# Recognition of an archaeal cyclophilin-like domain by a nanobody

A surface that mixes aromatic rings, charged groups and exposed backbone asks a binder to cover nonpolar atoms without stranding polar ones. The site on this target, an archaeal Cyclophilin TM1367-like domain-containing protein, posed that problem across several strands and the loops beside them.

Target sequence: MTGLRVHVGDEALTAAWVEGAPETRAALDAALPLSGDAHRWGDELYVDVPVAVGPEDASASVPVGAVAYWPAGPALCLFWGPTPASSGQEPRAASPVTLVGRLDDPDALAALDPPGGVSVRVERRD

Starting nanobody: DVQLVESGGGSVQAGGSLRLSCAASGRTSGIFFMAWFRQAPGKEREFVVAINLRGGITSYADSVKGRFTISVDNAKDTVYLQMNSLKPEDTAVYYCAALWLDAETHNITEYWGLGTQVTVSS

All structures and effects on binding were computed predictions, plausible but unmeasured. Each variant was made from the working design, the best one so far, and compared with it. Numbering runs sequentially along each chain, not by an antibody scheme, and all mutations were in the binder.

## 1. Position 52

With leucine in place of Asn52, the bottom line was far poorer predicted binding. This CDR2 asparagine had hydrogen-bonded to the backbone of target Ala72 and Gly73. A leucine side chain cannot do so, which may explain why no reliable pose emerged.

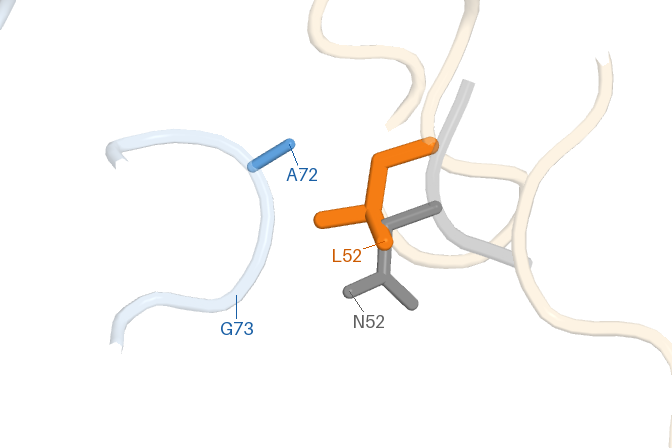
Leucine (orange) in place of Asn52 (gray), with target Ala72 and Gly73 in blue. Dashes in these pictures mark polar contacts in a single prediction; the description keeps to bonds found in a majority of the models.

## 2. Position 33

Given tryptophan in place of Phe33, predicted binding dropped steeply. The CDR1 phenyl ring had rested against target Trp70 and Ala94. The variant could not be placed with confidence, suggesting that aromatic character alone was insufficient.

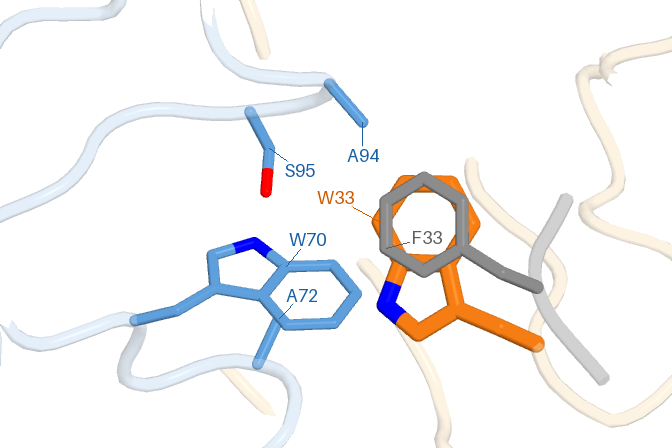
Tryptophan in place of Phe33, with target Trp70, Ala72, Ala94 and Ser95.

## 3. Position 105

With arginine in place of Thr105, the model expected diminished binding. Either CDR3 residue only grazed target Gly116 and Gly117. Binder Phe33 gained contact with target Ser95, but binder His106 lost its hydrogen bond to target His39, possibly the costlier change.

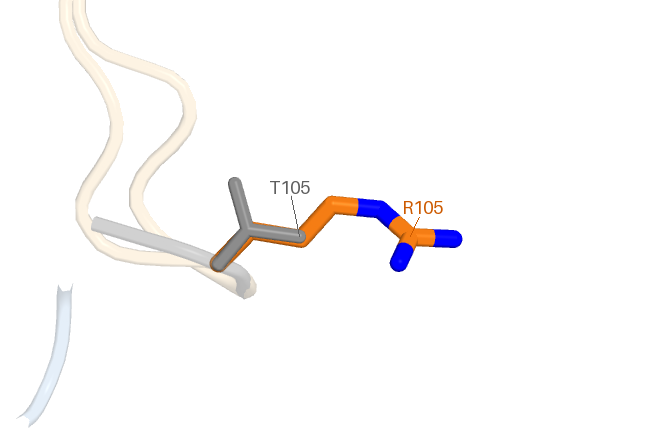
Arginine in place of Thr105, with no target residue near enough to draw.

## 4. Position 32

For tryptophan in place of Phe32, the takeaway was that predicted binding deteriorated. This CDR1 phenylalanine had lightly brushed target Tyr46 and Trp70. The larger ring left the pose uncertain, so its contacts offered no explanation.

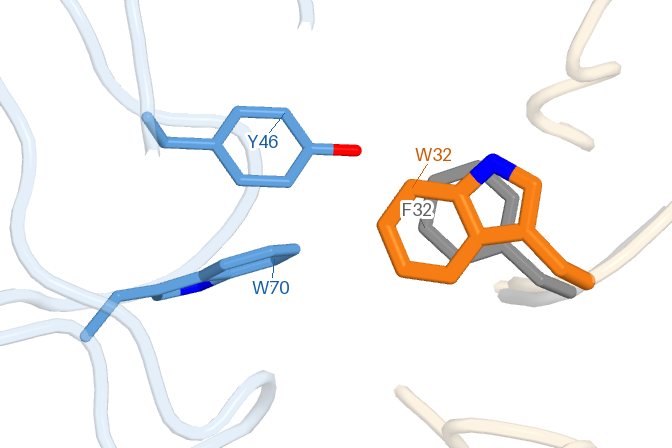
Tryptophan in place of Phe32, with target Tyr46 and Trp70.

## 5. Position 33

Carrying alanine in place of Phe33, the binder formed a far weaker predicted interaction than the working design. No dependable pose was found. A methyl group presumably could not cover target Trp70 and Ala94 as the ring had.

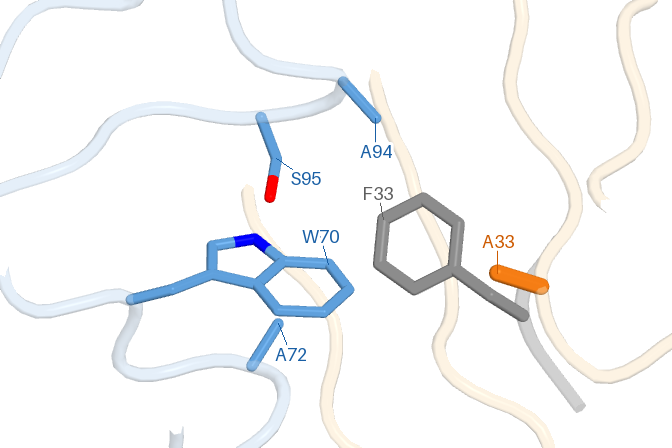
Alanine in place of Phe33, with target Trp70, Ala72, Ala94 and Ser95.

## 6. Position 99

The variant with isoleucine in place of Leu99 was predicted to perform far worse than the working design. The CDR3 leucine had lain against target Trp41, whereas its isomer left the complex poorly defined. Branching nearer the backbone may have disturbed that fit or the loop's shape.

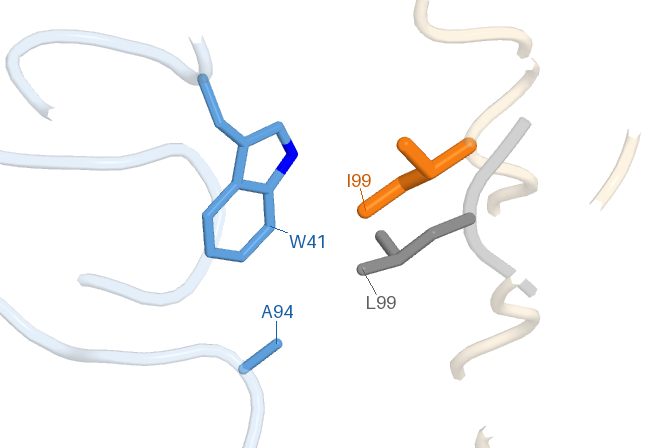
Isoleucine in place of Leu99, with target Trp41 and Ala94.

## 7. Position 108

The verdict on valine in place of Ile108 was improved predicted binding. This CDR3 position kept its main-chain hydrogen bond with target Arg40 and its packing against target Trp41 and Tyr46, giving up contact with His39. Elsewhere, binder Arg54 gained a salt bridge to target Asp48. The smaller side chain may have let the binder settle more comfortably, and it joined the working design.

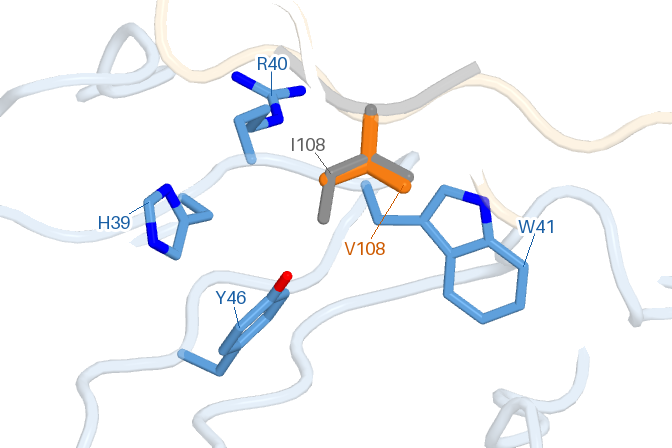
Valine in place of Ile108, with target His39, Arg40, Trp41 and Tyr46.

## 8. Position 100

Given serine in place of Trp100, modelled binding fell. Neither CDR3 residue touched the target consistently, and binder Glu110 even gained contact with target Trp41. The contacts did not explain the loss, though the indole may have supported its own loop.

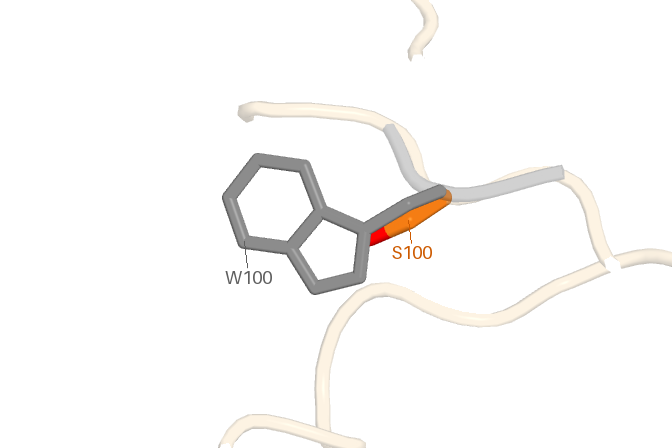
Serine in place of Trp100, with no target residue near enough to draw.

## 9. Positions 31 and 55

With valine in place of Ile31 and lysine in place of Gly55, the model expected greatly improved binding. Position 31, in CDR1, made no lasting target contact before or after. In CDR2, lysine just reached target Gly73 and Pro74, where glycine had made no steady contact, while the salt bridge from binder Arg54 to target Asp48 disappeared.

These changes hardly accounted for so large a gain, and neither mutation could be credited alone. Both were carried forward.

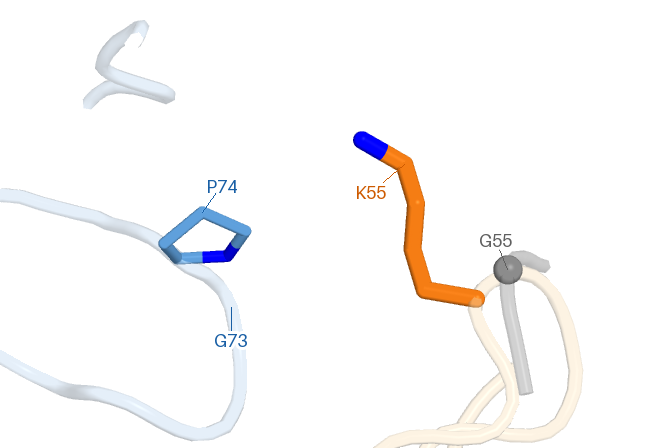
Lysine in place of Gly55, with target Gly73 and Pro74.

## 10. Position 110

For methionine in place of Glu110, the upshot was that predicted binding improved. The CDR3 glutamate had leaned on target Pro84, and methionine extended that contact to Trp41 and Ala85. Binder Arg45 also gained a hydrogen bond to the backbone of target Ala85. A flexible, uncharged chain probably suited this nonpolar patch better than a carboxylate, and it entered the working design.

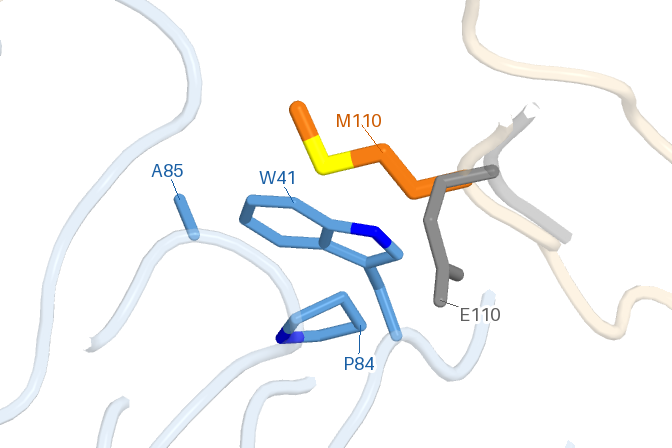
Methionine in place of Glu110, with target Trp41, Pro84 and Ala85.

## 11. Position 33

Carrying threonine in place of Phe33, the binder made a much weaker modelled interaction than the working design. The ring had by now been touching target Trp70, Ala94 and Ser95, while threonine, apparently too short, held no stable contact. New packing of binder Phe47 against target Ala94 did not compensate.

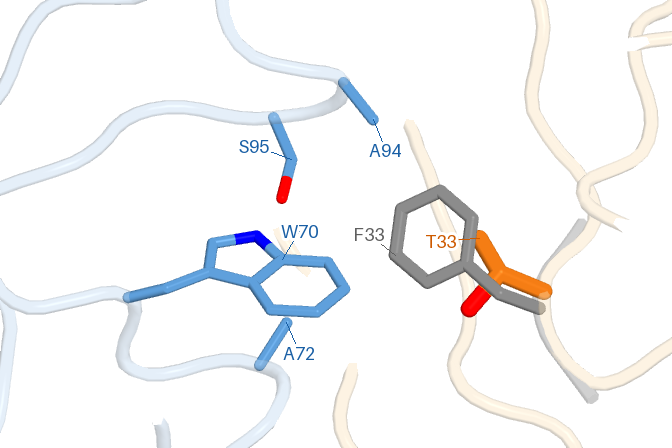
Threonine in place of Phe33, with target Trp70, Ala72, Ala94 and Ser95.

## 12. Position 33

Against the target, the variant with serine in place of Phe33 was predicted to fare far worse than the working design. Packing against target Trp70, Ala94 and Ser95 again vanished. A small polar group seemed no substitute for a broad nonpolar face.

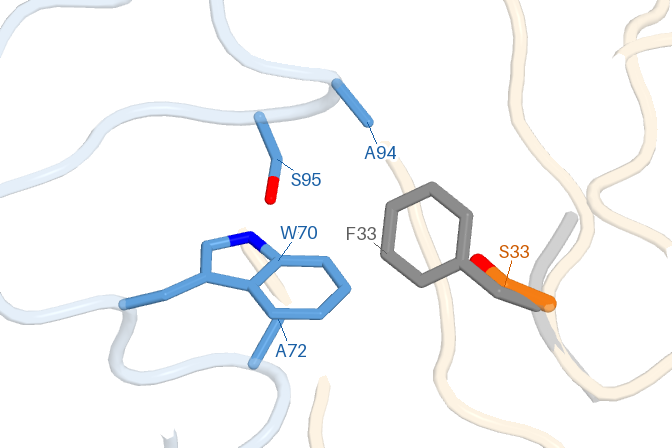
Serine in place of Phe33, with target Trp70, Ala72, Ala94 and Ser95.

## 13. Position 110

The net result of tyrosine in place of Met110 was poorer predicted binding. Tyrosine still met target Trp41, Pro84 and Ala85, but the rigid ring may have shifted the wider interface. Binder Glu44 lost its salt bridge to target Arg92, and binder Ile57 lost contact with target Ala72. Binder Phe33 and Leu99 gained packing against target Ala72 and Ala94, respectively.

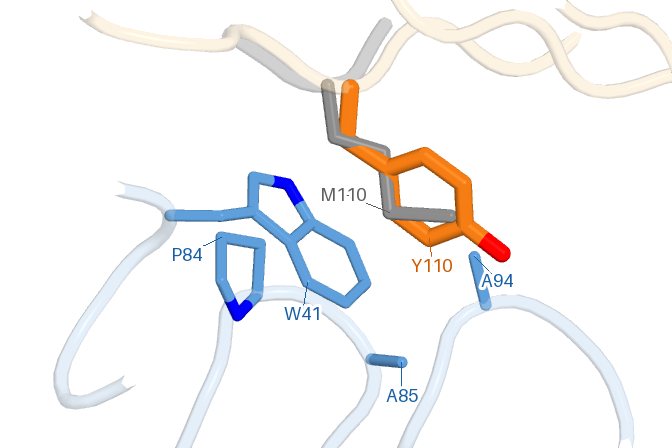
Tyrosine in place of Met110, with target Trp41, Pro84, Ala85 and Ala94.

## 14. Position 107

Given glutamine in place of Asn107, predicted binding stayed about level. The CDR3 asparagine had skimmed target Arg40 and Gly116, whereas the longer amide lay against that arginine and hydrogen-bonded to its backbone. The cost of ordering and desolvating glutamine may have offset this, and asparagine was retained.

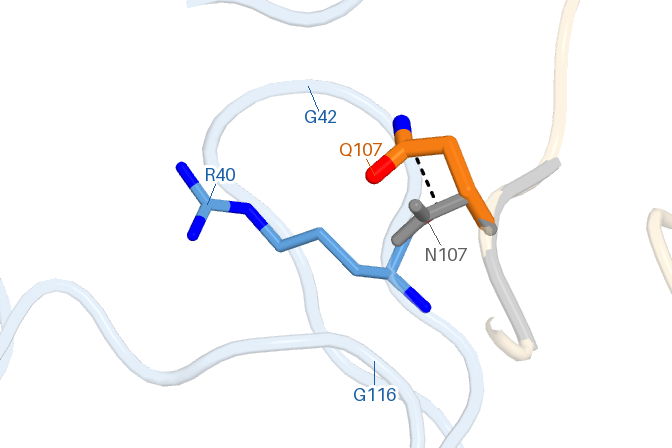
Glutamine in place of Asn107, with target Arg40, Gly42 and Gly116.

## 15. Positions 106 and 110

With threonine in place of His106 and leucine in place of Met110, the model expected sharply diminished binding. The CDR3 histidine had nestled against target His39, Gly116 and Gly117, hydrogen-bonding to His39 and, backbone to backbone, to Arg40. Threonine bonded through its backbone to target His39 and also to the backbone of target Gly117, but lost the packing and the Arg40 link.

Leucine kept methionine's partners, though binder Arg45 lost its bond to target Ala85. The blame could not be divided between the mutations.

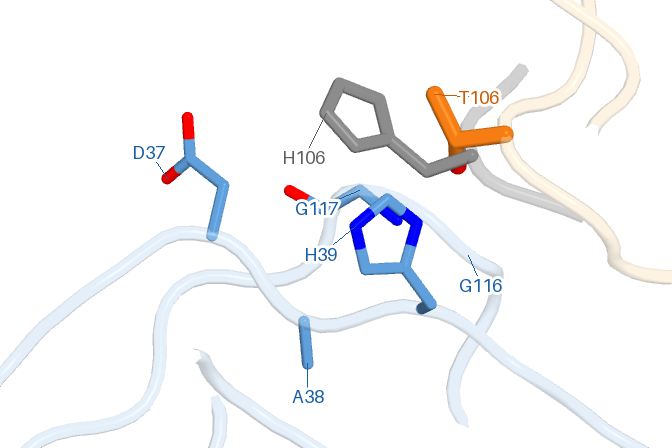
Threonine in place of His106, with target Asp37, Ala38, His39, Gly116 and Gly117.

## 16. Position 110

For glycine in place of Met110, the takeaway was that computed binding deteriorated badly. Contact with target Trp41, Pro84 and Ala85 dwindled to a faint touch on the tryptophan. Binder Glu44 and Arg45 also lost their links to target Arg92 and Ala85, suggesting that methionine had helped seat the nearby framework.

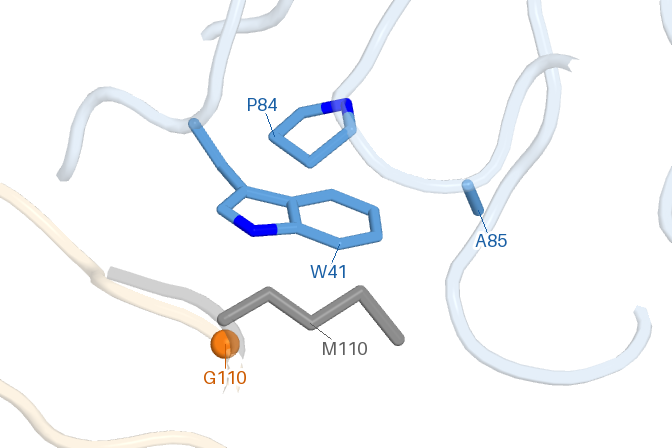
Glycine in place of Met110, with target Trp41, Pro84 and Ala85.

## 17. Positions 32 and 33

Carrying tryptophan in place of Phe32 and isoleucine in place of Phe33, the binder formed a far weaker predicted interaction than the working design. Tryptophan turned a glancing contact with target Tyr46 and Trp70 into closer packing. Isoleucine kept target Trp70 but lost Ala94 and Ser95. Either mutation could have contributed, since the tryptophan had already been unfavorable alone in the starting design.

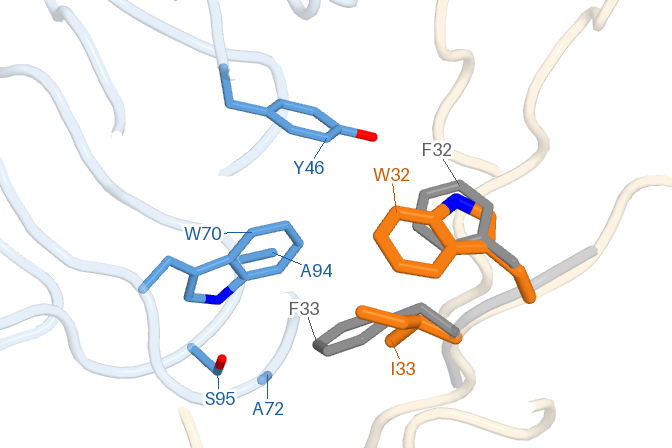
Tryptophan in place of Phe32 and isoleucine in place of Phe33, with target Tyr46, Trp70, Ala72, Ala94 and Ser95.

## 18. Position 101

The variant with arginine in place of Leu101 was predicted to perform roughly on par with the working design. Both CDR3 residues rested on target His39, arginine perhaps through its aliphatic stem. Binder Asn107 gained a hydrogen bond to the backbone of target Gly116, while binder His106 lost its bond to target His39. Leucine stayed.

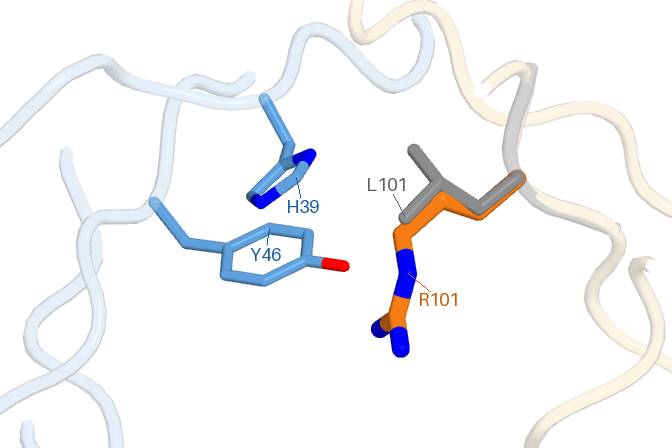
Arginine in place of Leu101, with target His39 and Tyr46.

## What the target wants from a binder

The best design was variant 10, combining Val31, Lys55, Val108 and Met110. It had a confidently modelled interface and far better predicted binding than the start.

Final nanobody: DVQLVESGGGSVQAGGSLRLSCAASGRTSGVFFMAWFRQAPGKEREFVVAINLRKGITSYADSVKGRFTISVDNAKDTVYLQMNSLKPEDTAVYYCAALWLDAETHNVTMYWGLGTQVTVSS

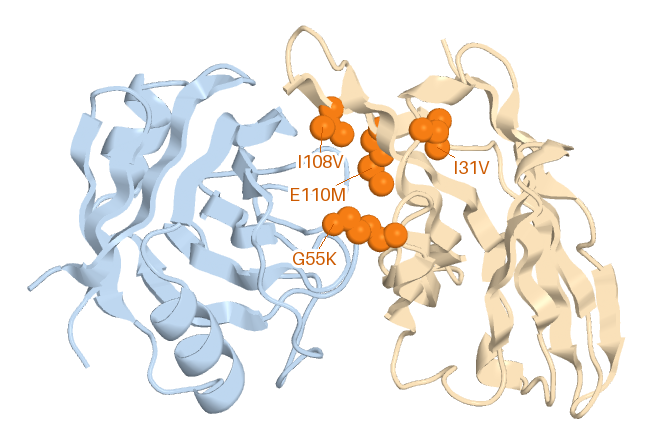
The final complex, with the target pale blue, the binder pale orange and the mutated side chains as orange spheres.

The predictions favored nonpolar side chains of particular shapes: phenylalanine at binder position 33 against target Trp70, Ala94 and Ser95, and leucine at 99, valine at 108 and methionine at 110 around target Trp41. Binder Val31 and Lys55 were favored as a pair, for unclear reasons.

The favored design also engaged the target's backbone, through binder Asn52 at target Ala72 and Gly73, and through the main chain of binder His106 and Val108 at target Arg40. The binder's framework added packing from Phe47 and polar links from Glu44 and Arg45, although these positions were never varied.

Glutamine at binder position 107 and arginine at 101 were tolerated without predicted gain. The predictions argued against every replacement tried for Phe33, and against tryptophan at 32, leucine at 52, isoleucine at 99, serine at 100, arginine at 105, tyrosine or glycine at 110, and threonine at 106 combined with leucine at 110.